The target is an HMA domain-containing protein from Micrococcaceae.

Target sequence: MSAPQVRTELPIVAAETAGCSCCSTPSAKQLSPQAEGTEYSVTGLTCGHCVQTVEKAVTALDGVTSAAVELVAGGTSRLSVSGPHTEASVRDAVAAAGYSLTSR

Starting antibody Fv: VH: QVQLVQSGAEVKKPGASVKVSCKAFGYTSTYYLIHWVRQAPGQGLEWVGWIAWANGDTNYAQKFQGRVTMTRDTSISTAYMELSRLRSDDTAVYYCAREPRGVTGLAIWGQGTMVTVSS VL: DIQMTQSPSSVSASVGDRVTIACRASESIDKFLNWYQQRPGKAPQLLIYAASRLHSGVPSRFSGSGSGTDFTLTINSLQPEDFATYYCQQDFGPSNTFGGGTKLEIK

Backbone model:
């Protein structure tokens, strides 16, 4: 019983207040970044211009460090997104560009 | 190991139409483009257009807009290209071609269909 | 449409030579360029895609380079079976475009 406890977690980051006594919300906590290599499926891509348009639109999102498309023209292409983001923001950016994120 | 097998040679008169078929065999995806490319005797390759297998959307080279129609029948894994109001300079071999997964170039080609337009 | 200008239109070379073929786009196509080999009486065969990626089964003496508007296909040790016509093709735009071709003749 000589091994010390190892604690690597940081304090919880606050996002919001302590709630009322009836309605407890979790204490604000630090959101983990999306895992590196988060992958989405995109349809509607047919050429290199489509790829460039999607990559630019997604890379412009706050927190995104890179976006890369593996094109399958006329089929389901793979979109890899690095950096913190939400699926909803990626979906909206892809839709605004004229394409569709498919459910997984 | 996708194979594309095309319909046989055609001889047509000016003003007629021709419809070339391209049947896919082997493992196929439901979400690919089928391209059509032609080559006049002794000349280079000329892109005619594509049809999207999944939904039937098409894109034609401007030169062929209004004379070409591309369709597909998913129940028999077959794509078609129809060219109307034929003229002598439409004489060519017509190829269908597609991209395999993970490759952005046309790696899979049919054997070609010779269409001859003569009076 | 994006125009593709290919040069030279023909070249004669000897077995063992290094041959280069150029392709220029009328506007930037990034790396969306493919190279094909066509032997007489045969359908084209893909050599290179995405400007520089060697297609499966293609000998390593073939290589591609370039991005934007200027691209090159190189054959580093010409073999007798390399006697063919070579085409570039862009797939950046919604409409595709082929270059005019380069006929390679072996002396």
């Amino acid at each position: 019983m000589s091994a010390p406890q190892v604690r690597t977690e940081l304090p919880i980051v606050a996002a919001e207040t302590a709630g009322c006594s009836c309605c407890s919300t979790p204490s604000a906590k630090q959101l983990s970044p999306q895992a590196e290599g988060t992958e989405y499926s995109v349809t509607g891509l047919t050429c290199g211009h489509c790829v460039q348009t999607v990559e630019k639109a997604v890379t412009a999102l706050d927190g995104v460090t890179s976006a890369a498309v593996e094109l399958v023209a006329g089929g389901t292409s793979r979109l890899s997104v690095s950096g913190p983001h939400t699926e909803a923001s990626v979906r909206d950016a892809v839709a605004a560009a004229g394409y569709s994120l498919t459910s997984r | 190991q996708v194979q594309l097998v095309q319909s046989g040679a055609e001889v047509k008169k000016p003003g007629a139409s021709v419809k070339v078929s391209c049947k896919a065999f082997g493992y196929t995806s439901t979400y690919y483009l089928i391209h059509w490319v032609r080559q006049a005797p002794g000349q280079g390759l000329e892109w005619v257009g594509w049809i999207a297998w999944a939904n039937g959307d098409t894109n034609y080279a401007q030169k062929f807009q209004g004379r070409v129609t591309m369709t597909r029948d998913t129940s028999i894994s077959t794509a078609y290209m129809e060219l109307s109001r034929l003229r002598s300079d439409d004489t060519a071999v017509y190829y269908c071609a597609r991209e395999p997964r993970g490759v952005t170039g046309l790696a899979i080609w049919g054997q070609g269909t010779m269409v001859t337009v003569s009076s | 449409d994006i125009q593709m200008t290919q040069s030279p239109s023909s070249v004669s070379a000897s077995v063992g030579d290094r041959v280069t073929i150029a392709c220029r786009a009328s506007e930037s196509i990034d790396k969306f360029l493919n190279w094909y080999q066509q032997r007489p009486g045969k359908a084209p065969q893909l050599l290179i895609y995405a400007a520089s990626r060697l297609h499966s089964g293609v000998p390593s003496r073939f290589s591609g380079s370039g991005s934007g508007t200027d691209f090159t296909l190189t054959i580093n040790s010409l073999q007798p079976e390399d006697f063919a016509t070579y085409y570039c093709q862009q797939d950046f735009g919604p409409s595709n475009t082929f270059g005019g071709g380069t006929k390679l003749e072996i002396k």

Every structure and effect we discuss comes from computational prediction, not from measurement.

## Candidate 1

We begin with Y31L in the heavy chain (HC) and F32L + G93M in the light chain (LC), numbering each chain sequentially. Under these mutations, predicted affinity moves sharply downward. In the parent sequence, our best design so far, HC Tyr31 rests on target Gly75, LC Phe32 covers target Gly48 and Val51, and LC Gly93 grazes target Cys47. Losing two aromatic rings may be costly, but the candidate has no reliable pose to inspect.

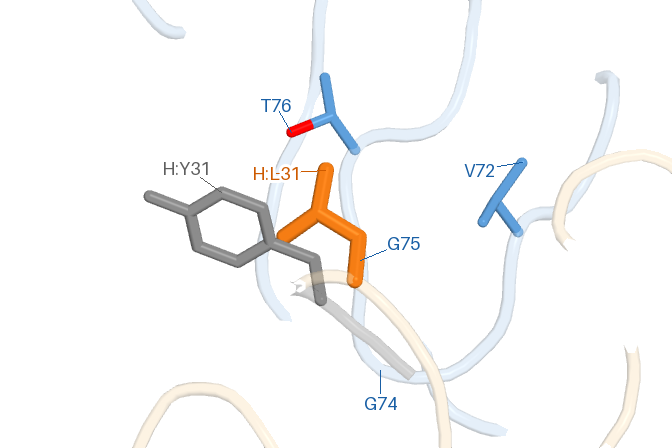
HC Y31L is overlaid on the parent pose, with the old side chain gray, the new one orange, and target Val72, Gly74, Gly75 and Thr76 blue. In every panel, a dashed line is a polar contact in that particular model; a bond that most other predictions lack is treated as absent in the text.

## Candidate 2

We set HC L33V + HC G102Q + LC D91A against the parent sequence and find its predicted binding inferior. HC Leu33, in CDR-H1, lies against target Ala73 and Gly74, which the shorter valine may struggle to reach. HC Gly102 has no consistent contact to lose, and LC Asp91 bonds to target Gly48 through backbone atoms that alanine also has. That makes valine a suspect, though the new contacts are uncertain.

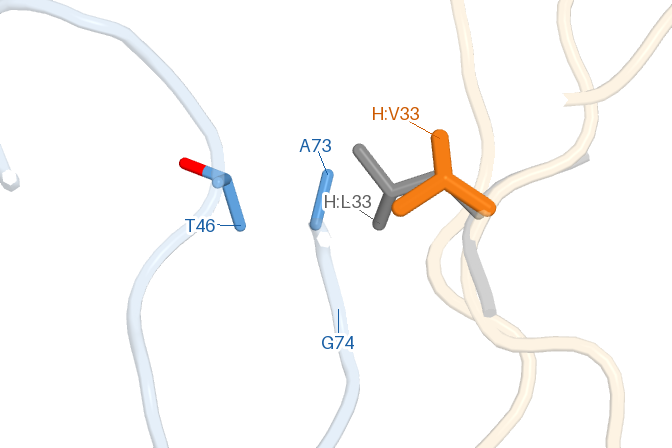
HC L33V appears beside target Thr46, Ala73 and Gly74.

## Candidate 3

With HC L33D + LC G93L included, the binder is expected to underperform the parent sequence by a wide margin. Aspartate brings a charge to the spot where leucine meets target Ala73 and Gly74, and burying an unpaired charge is generally expensive. A leucine at LC 93 might also crowd target Cys47.

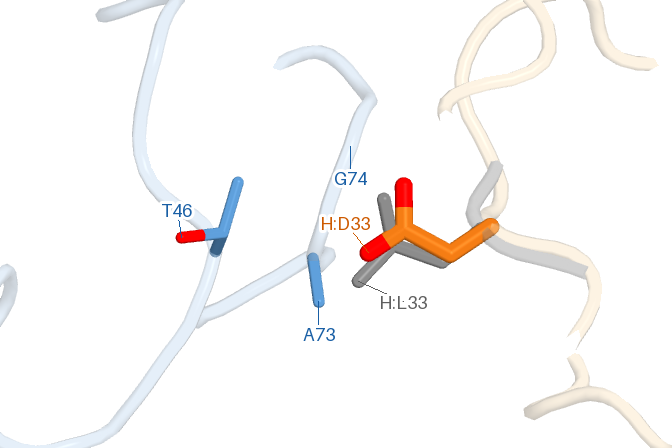
HC L33D is placed on the parent pose near target Thr46, Ala73 and Gly74.

## Candidate 4

As a result of HC Y32L + HC L33Q, computed affinity decreases steeply. HC Tyr32 makes a backbone hydrogen bond with target Gly74, and its ring may help position CDR-H1 for that bond. Next door, glutamine puts a polar amide where leucine offers a nonpolar surface. We have no dependable structure and cannot separate the two effects.

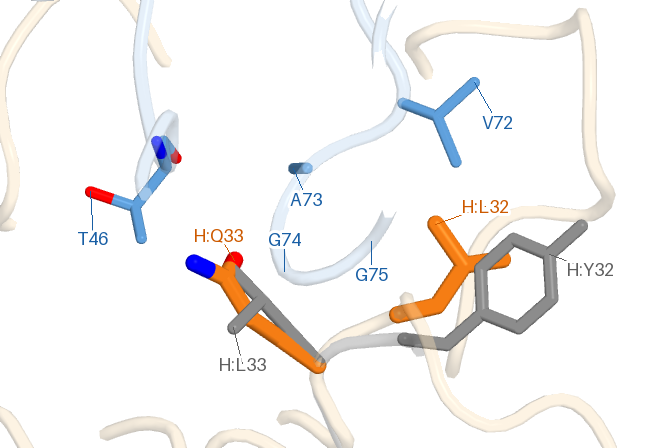
HC Y32L + HC L33Q is superimposed on the parent pose, with target Thr46 and Val72 through Gly75.

## Candidate 5

Under HC L33A + HC T104H + LC N96V, modelled binding is impaired. Alanine removes most of the side chain that meets target Ala73 and Gly74. In CDR-H3, HC Thr104 leans on target Leu71, where a histidine ring may fit awkwardly. LC Asn96 has no regular partner on the target, so any effect there may be indirect.

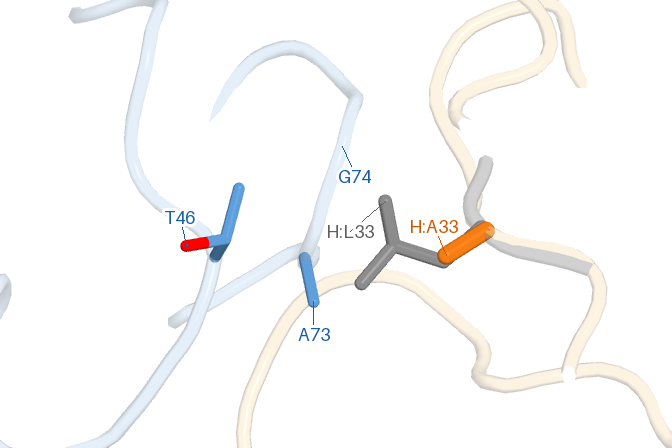
HC L33A is drawn on the parent pose beside target Thr46, Ala73 and Gly74.

## Candidate 6

Under HC L33D + LC F32Y, predicted affinity moves a long way downward. Aspartate again replaces the leucine facing target Ala73 and Gly74, while tyrosine keeps a ring available for target Gly48 and Val51. Chemically, the charge is the likelier cause, although this pair does not isolate it.

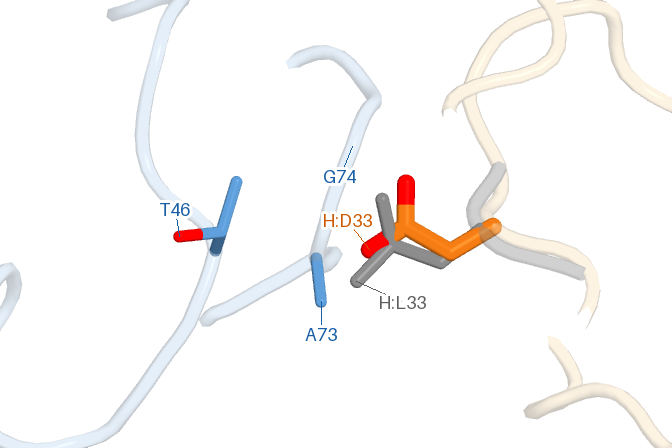
HC L33D faces target Thr46, Ala73 and Gly74 in an overlay on the parent pose.

## Candidate 7

When we compare HC L33T + HC W50N with the parent sequence, its computed binding is far inferior. HC Trp50, in CDR-H2, presses against target Thr46, while HC Leu33 covers target Ala73 and Gly74. Both become smaller and more polar, which plausibly loosens the hold on two target loops at once.

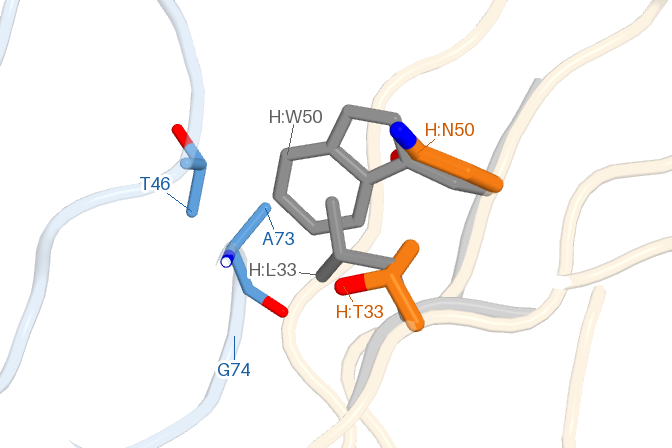
HC L33T + HC W50N is laid over the parent pose near target Thr46, Ala73 and Gly74.

## Candidate 8

Carrying HC W50L + HC E99Y + LC F32P, the binder is predicted to fall well behind the parent sequence. We give up the indole on target Thr46 and the phenyl ring on target Gly48 and Val51. Proline may also distort CDR-L1, and tyrosine adds bulk where HC Glu99 only brushes target Ala73. Any of these could contribute.

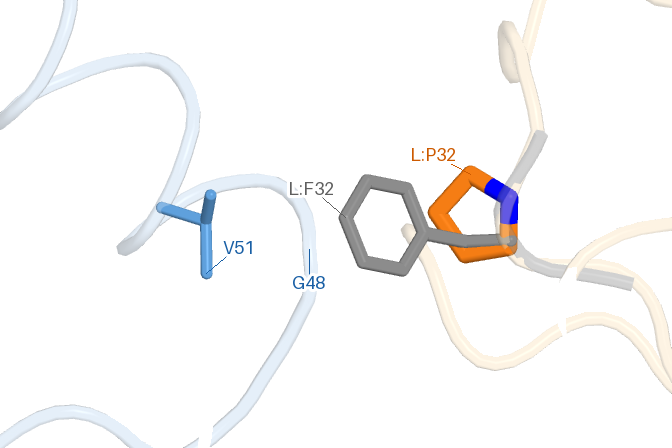
LC F32P is shown on the parent pose with target Gly48 and Val51.

## Candidate 9

As a result of HC W50Q + HC T104D, modelled affinity decreases greatly. Glutamine lacks the broad face that tryptophan presents to target Thr46, and aspartate puts a charge at a position facing the hydrophobic target Leu71. Both look like poor matches, but we are reasoning from the parent's contacts alone.

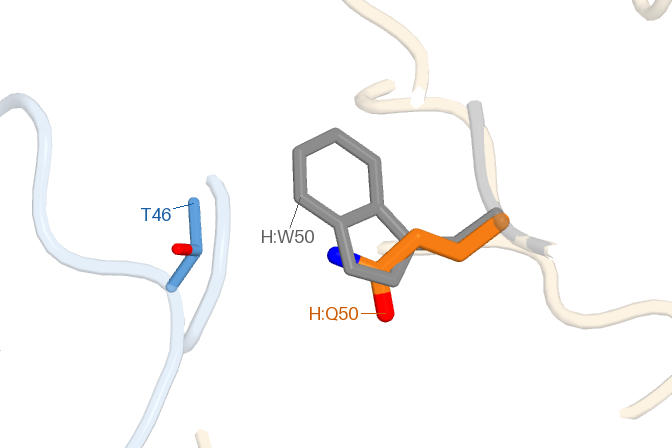
HC W50Q is overlaid on the parent pose next to target Thr46.

## Candidate 10

Predicted binding under HC Y31T + HC W50E + LC F32L is severely impaired. The rings that meet target Gly75, Thr46, Gly48 and Val51 all go together. Glycine leaves its backbone exposed, and a flat ring can cover such a surface well, so the replacements may simply cover too little. Like the candidates before it, this one cannot be placed on the target with confidence, and we keep the starting design.

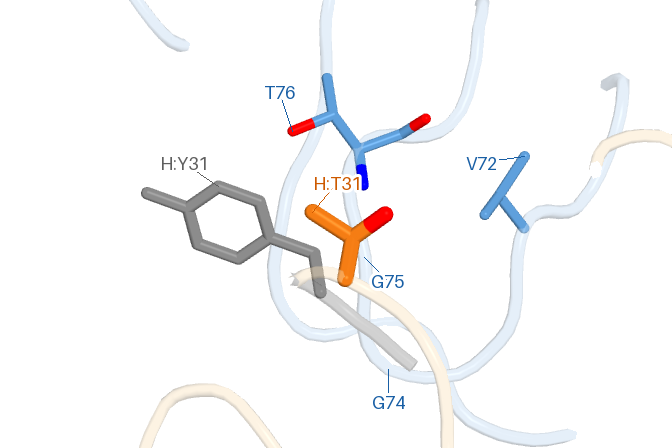
HC Y31T is set on the parent pose among target Val72, Gly74, Gly75 and Thr76.

## Candidate 11

Under HC Y31E + LC F32Y, predicted affinity moves upward. HC Glu31 still rests on target Gly75, and it adds hydrogen bonds to target Thr76, including one to the backbone. A carboxylate is a good acceptor for both a backbone NH and a threonine hydroxyl. LC Tyr32 covers target Gly48 and Val51 just as phenylalanine does. The new bonds are a plausible explanation, though the mutations arrive together. We carry both into the parent sequence.

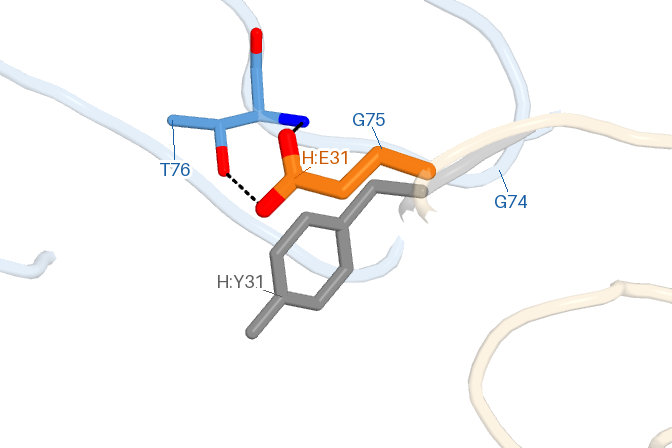
HC Y31E appears with target Gly74, Gly75 and Thr76.

## Candidate 12

Set against this new parent sequence, HC E31Y + LC F92Y is far inferior in predicted binding. Restoring tyrosine removes the glutamate that bonds to target Thr76. In CDR-L3, LC Phe92 makes backbone hydrogen bonds with target Gly48 and His49, and nestles against both and against Gln52 on the same helix. An extra hydroxyl might disturb that fit, but without a trustworthy pose we cannot divide up the loss.

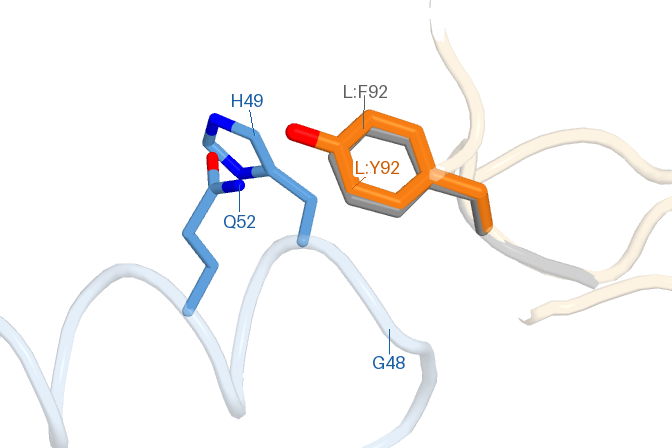
LC F92Y is superimposed on the parent pose beside target Gly48, His49 and Gln52.

## Candidate 13

With HC T104M + LC Y32Q + LC F92S in place, the binder is expected to trail the parent sequence badly. Both LC rings that lie on the target helix, across Gly48, His49, Val51 and Gln52, give way to smaller polar groups, probably leaving it poorly covered. HC Thr104 only skims target Leu71 in this parent, so methionine's part is hard to judge.

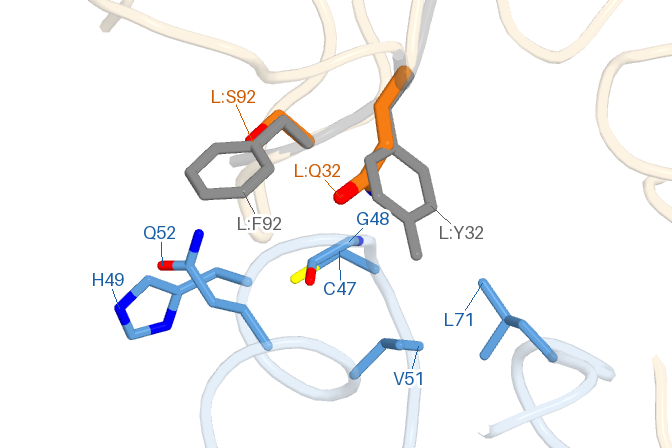
LC Y32Q + LC F92S is drawn on the parent pose with target Cys47, Gly48, His49, Val51, Gln52 and Leu71.

## Candidate 14

As a result of HC E31Y + LC F92G + LC P94D, computed affinity decreases sharply. Again we lose the glutamate that reaches target Thr76. Glycine takes a ring off the target helix and may loosen the backbone that bonds to Gly48 and His49 there. Replacing LC Pro94, which lightly touches target Cys47, could make CDR-L3 more flexible still. The predicted placement is too uncertain to confirm this.

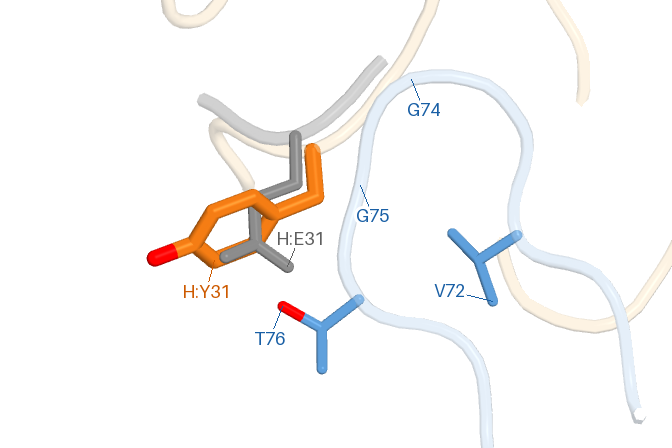
HC E31Y is overlaid on the parent pose near target Val72, Gly74, Gly75 and Thr76.

## Candidate 15

Under LC D91Y + LC G93A, modelled binding is improved. LC Tyr91 keeps the backbone hydrogen bond with target Gly48 and now also lies against target Leu71, a natural partner for an aromatic ring. LC Ala93, like the glycine before it, hardly meets target Cys47. Elsewhere, HC Thr104 settles onto target Leu71 and LC Pro94 onto target Cys47, suggesting a closer fit overall. The credit belongs to the pair, and both join the parent sequence.

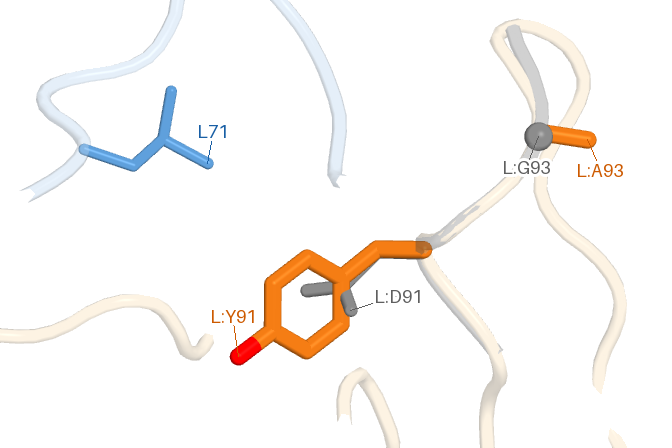
LC D91Y + LC G93A is shown with target Leu71.

## Candidate 16

Under HC R101Y + HC G102R + LC Y32F, predicted affinity moves upward. In the parent sequence, neither of these CDR-H3 positions engages the target consistently. Now HC Tyr101 rests on the nonpolar target Val72, and HC Arg102 forms a salt bridge with Glu70 on a target strand. LC Phe32 maintains the contacts with target Gly48 and Val51. The wider footprint probably helps, though no mutation is tested alone, and we keep all three.

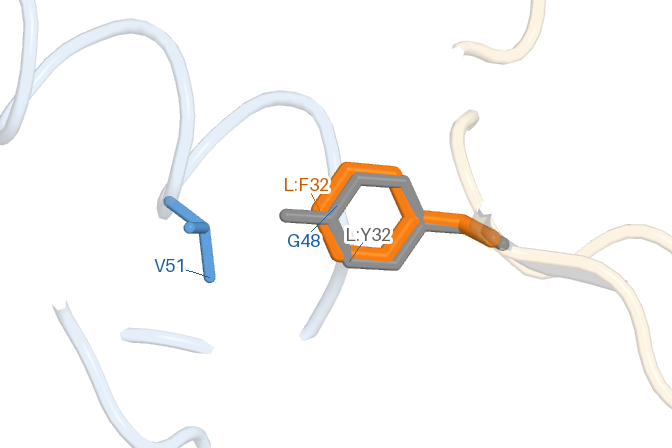
LC Y32F appears beside target Gly48 and Val51.

## What the predictions favor

Candidate 16 is our best overall, with a confidently modelled interface and far better predicted binding than the starting design. Its net mutations are HC Y31E + HC R101Y + HC G102R + LC D91Y + LC G93A.

Final sequence: VH: QVQLVQSGAEVKKPGASVKVSCKAFGYTSTEYLIHWVRQAPGQGLEWVGWIAWANGDTNYAQKFQGRVTMTRDTSISTAYMELSRLRSDDTAVYYCAREPYRVTGLAIWGQGTMVTVSS VL: DIQMTQSPSSVSASVGDRVTIACRASESIDKFLNWYQQRPGKAPQLLIYAASRLHSGVPSRFSGSGSGTDFTLTINSLQPEDFATYYCQQYFAPSNTFGGGTKLEIK

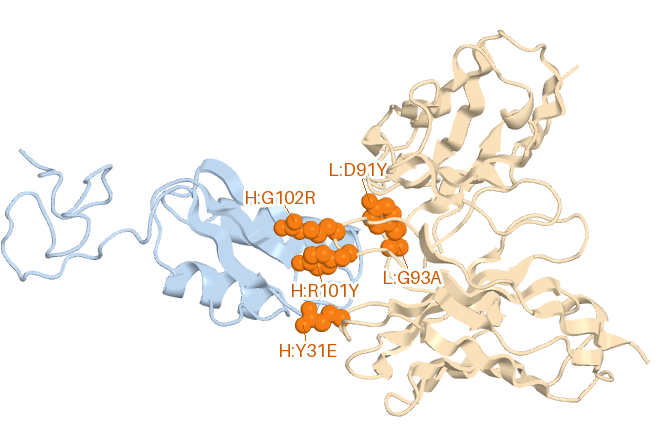
The whole final complex is shown with the target pale blue, the binder pale orange, and side chains that differ from the start as orange spheres.

So what does this target want? On its helix, the predictions favor aromatic rings: phenylalanine or tyrosine at LC 32 and phenylalanine at LC 92, with the CDR-L3 backbone bonding to target Gly48 and His49. Just before the helix, HC Trp50 covers target Thr46 and LC Pro94 meets target Cys47.

Along the target loop from Leu71 to Gly74, they favor uncharged side chains with nonpolar surface to offer: LC Tyr91, HC Thr104, HC Tyr101 and HC Leu33. Charges appear where they have partners, with HC Glu31 bonding to target Thr76 and HC Arg102 pairing with target Glu70.

The predictions argue against smaller or polar residues at HC 33, replacing the tryptophan at HC 50, and stripping the rings from LC 32 and LC 92. Because every candidate combines mutations, we treat each of these single-position preferences as an inference.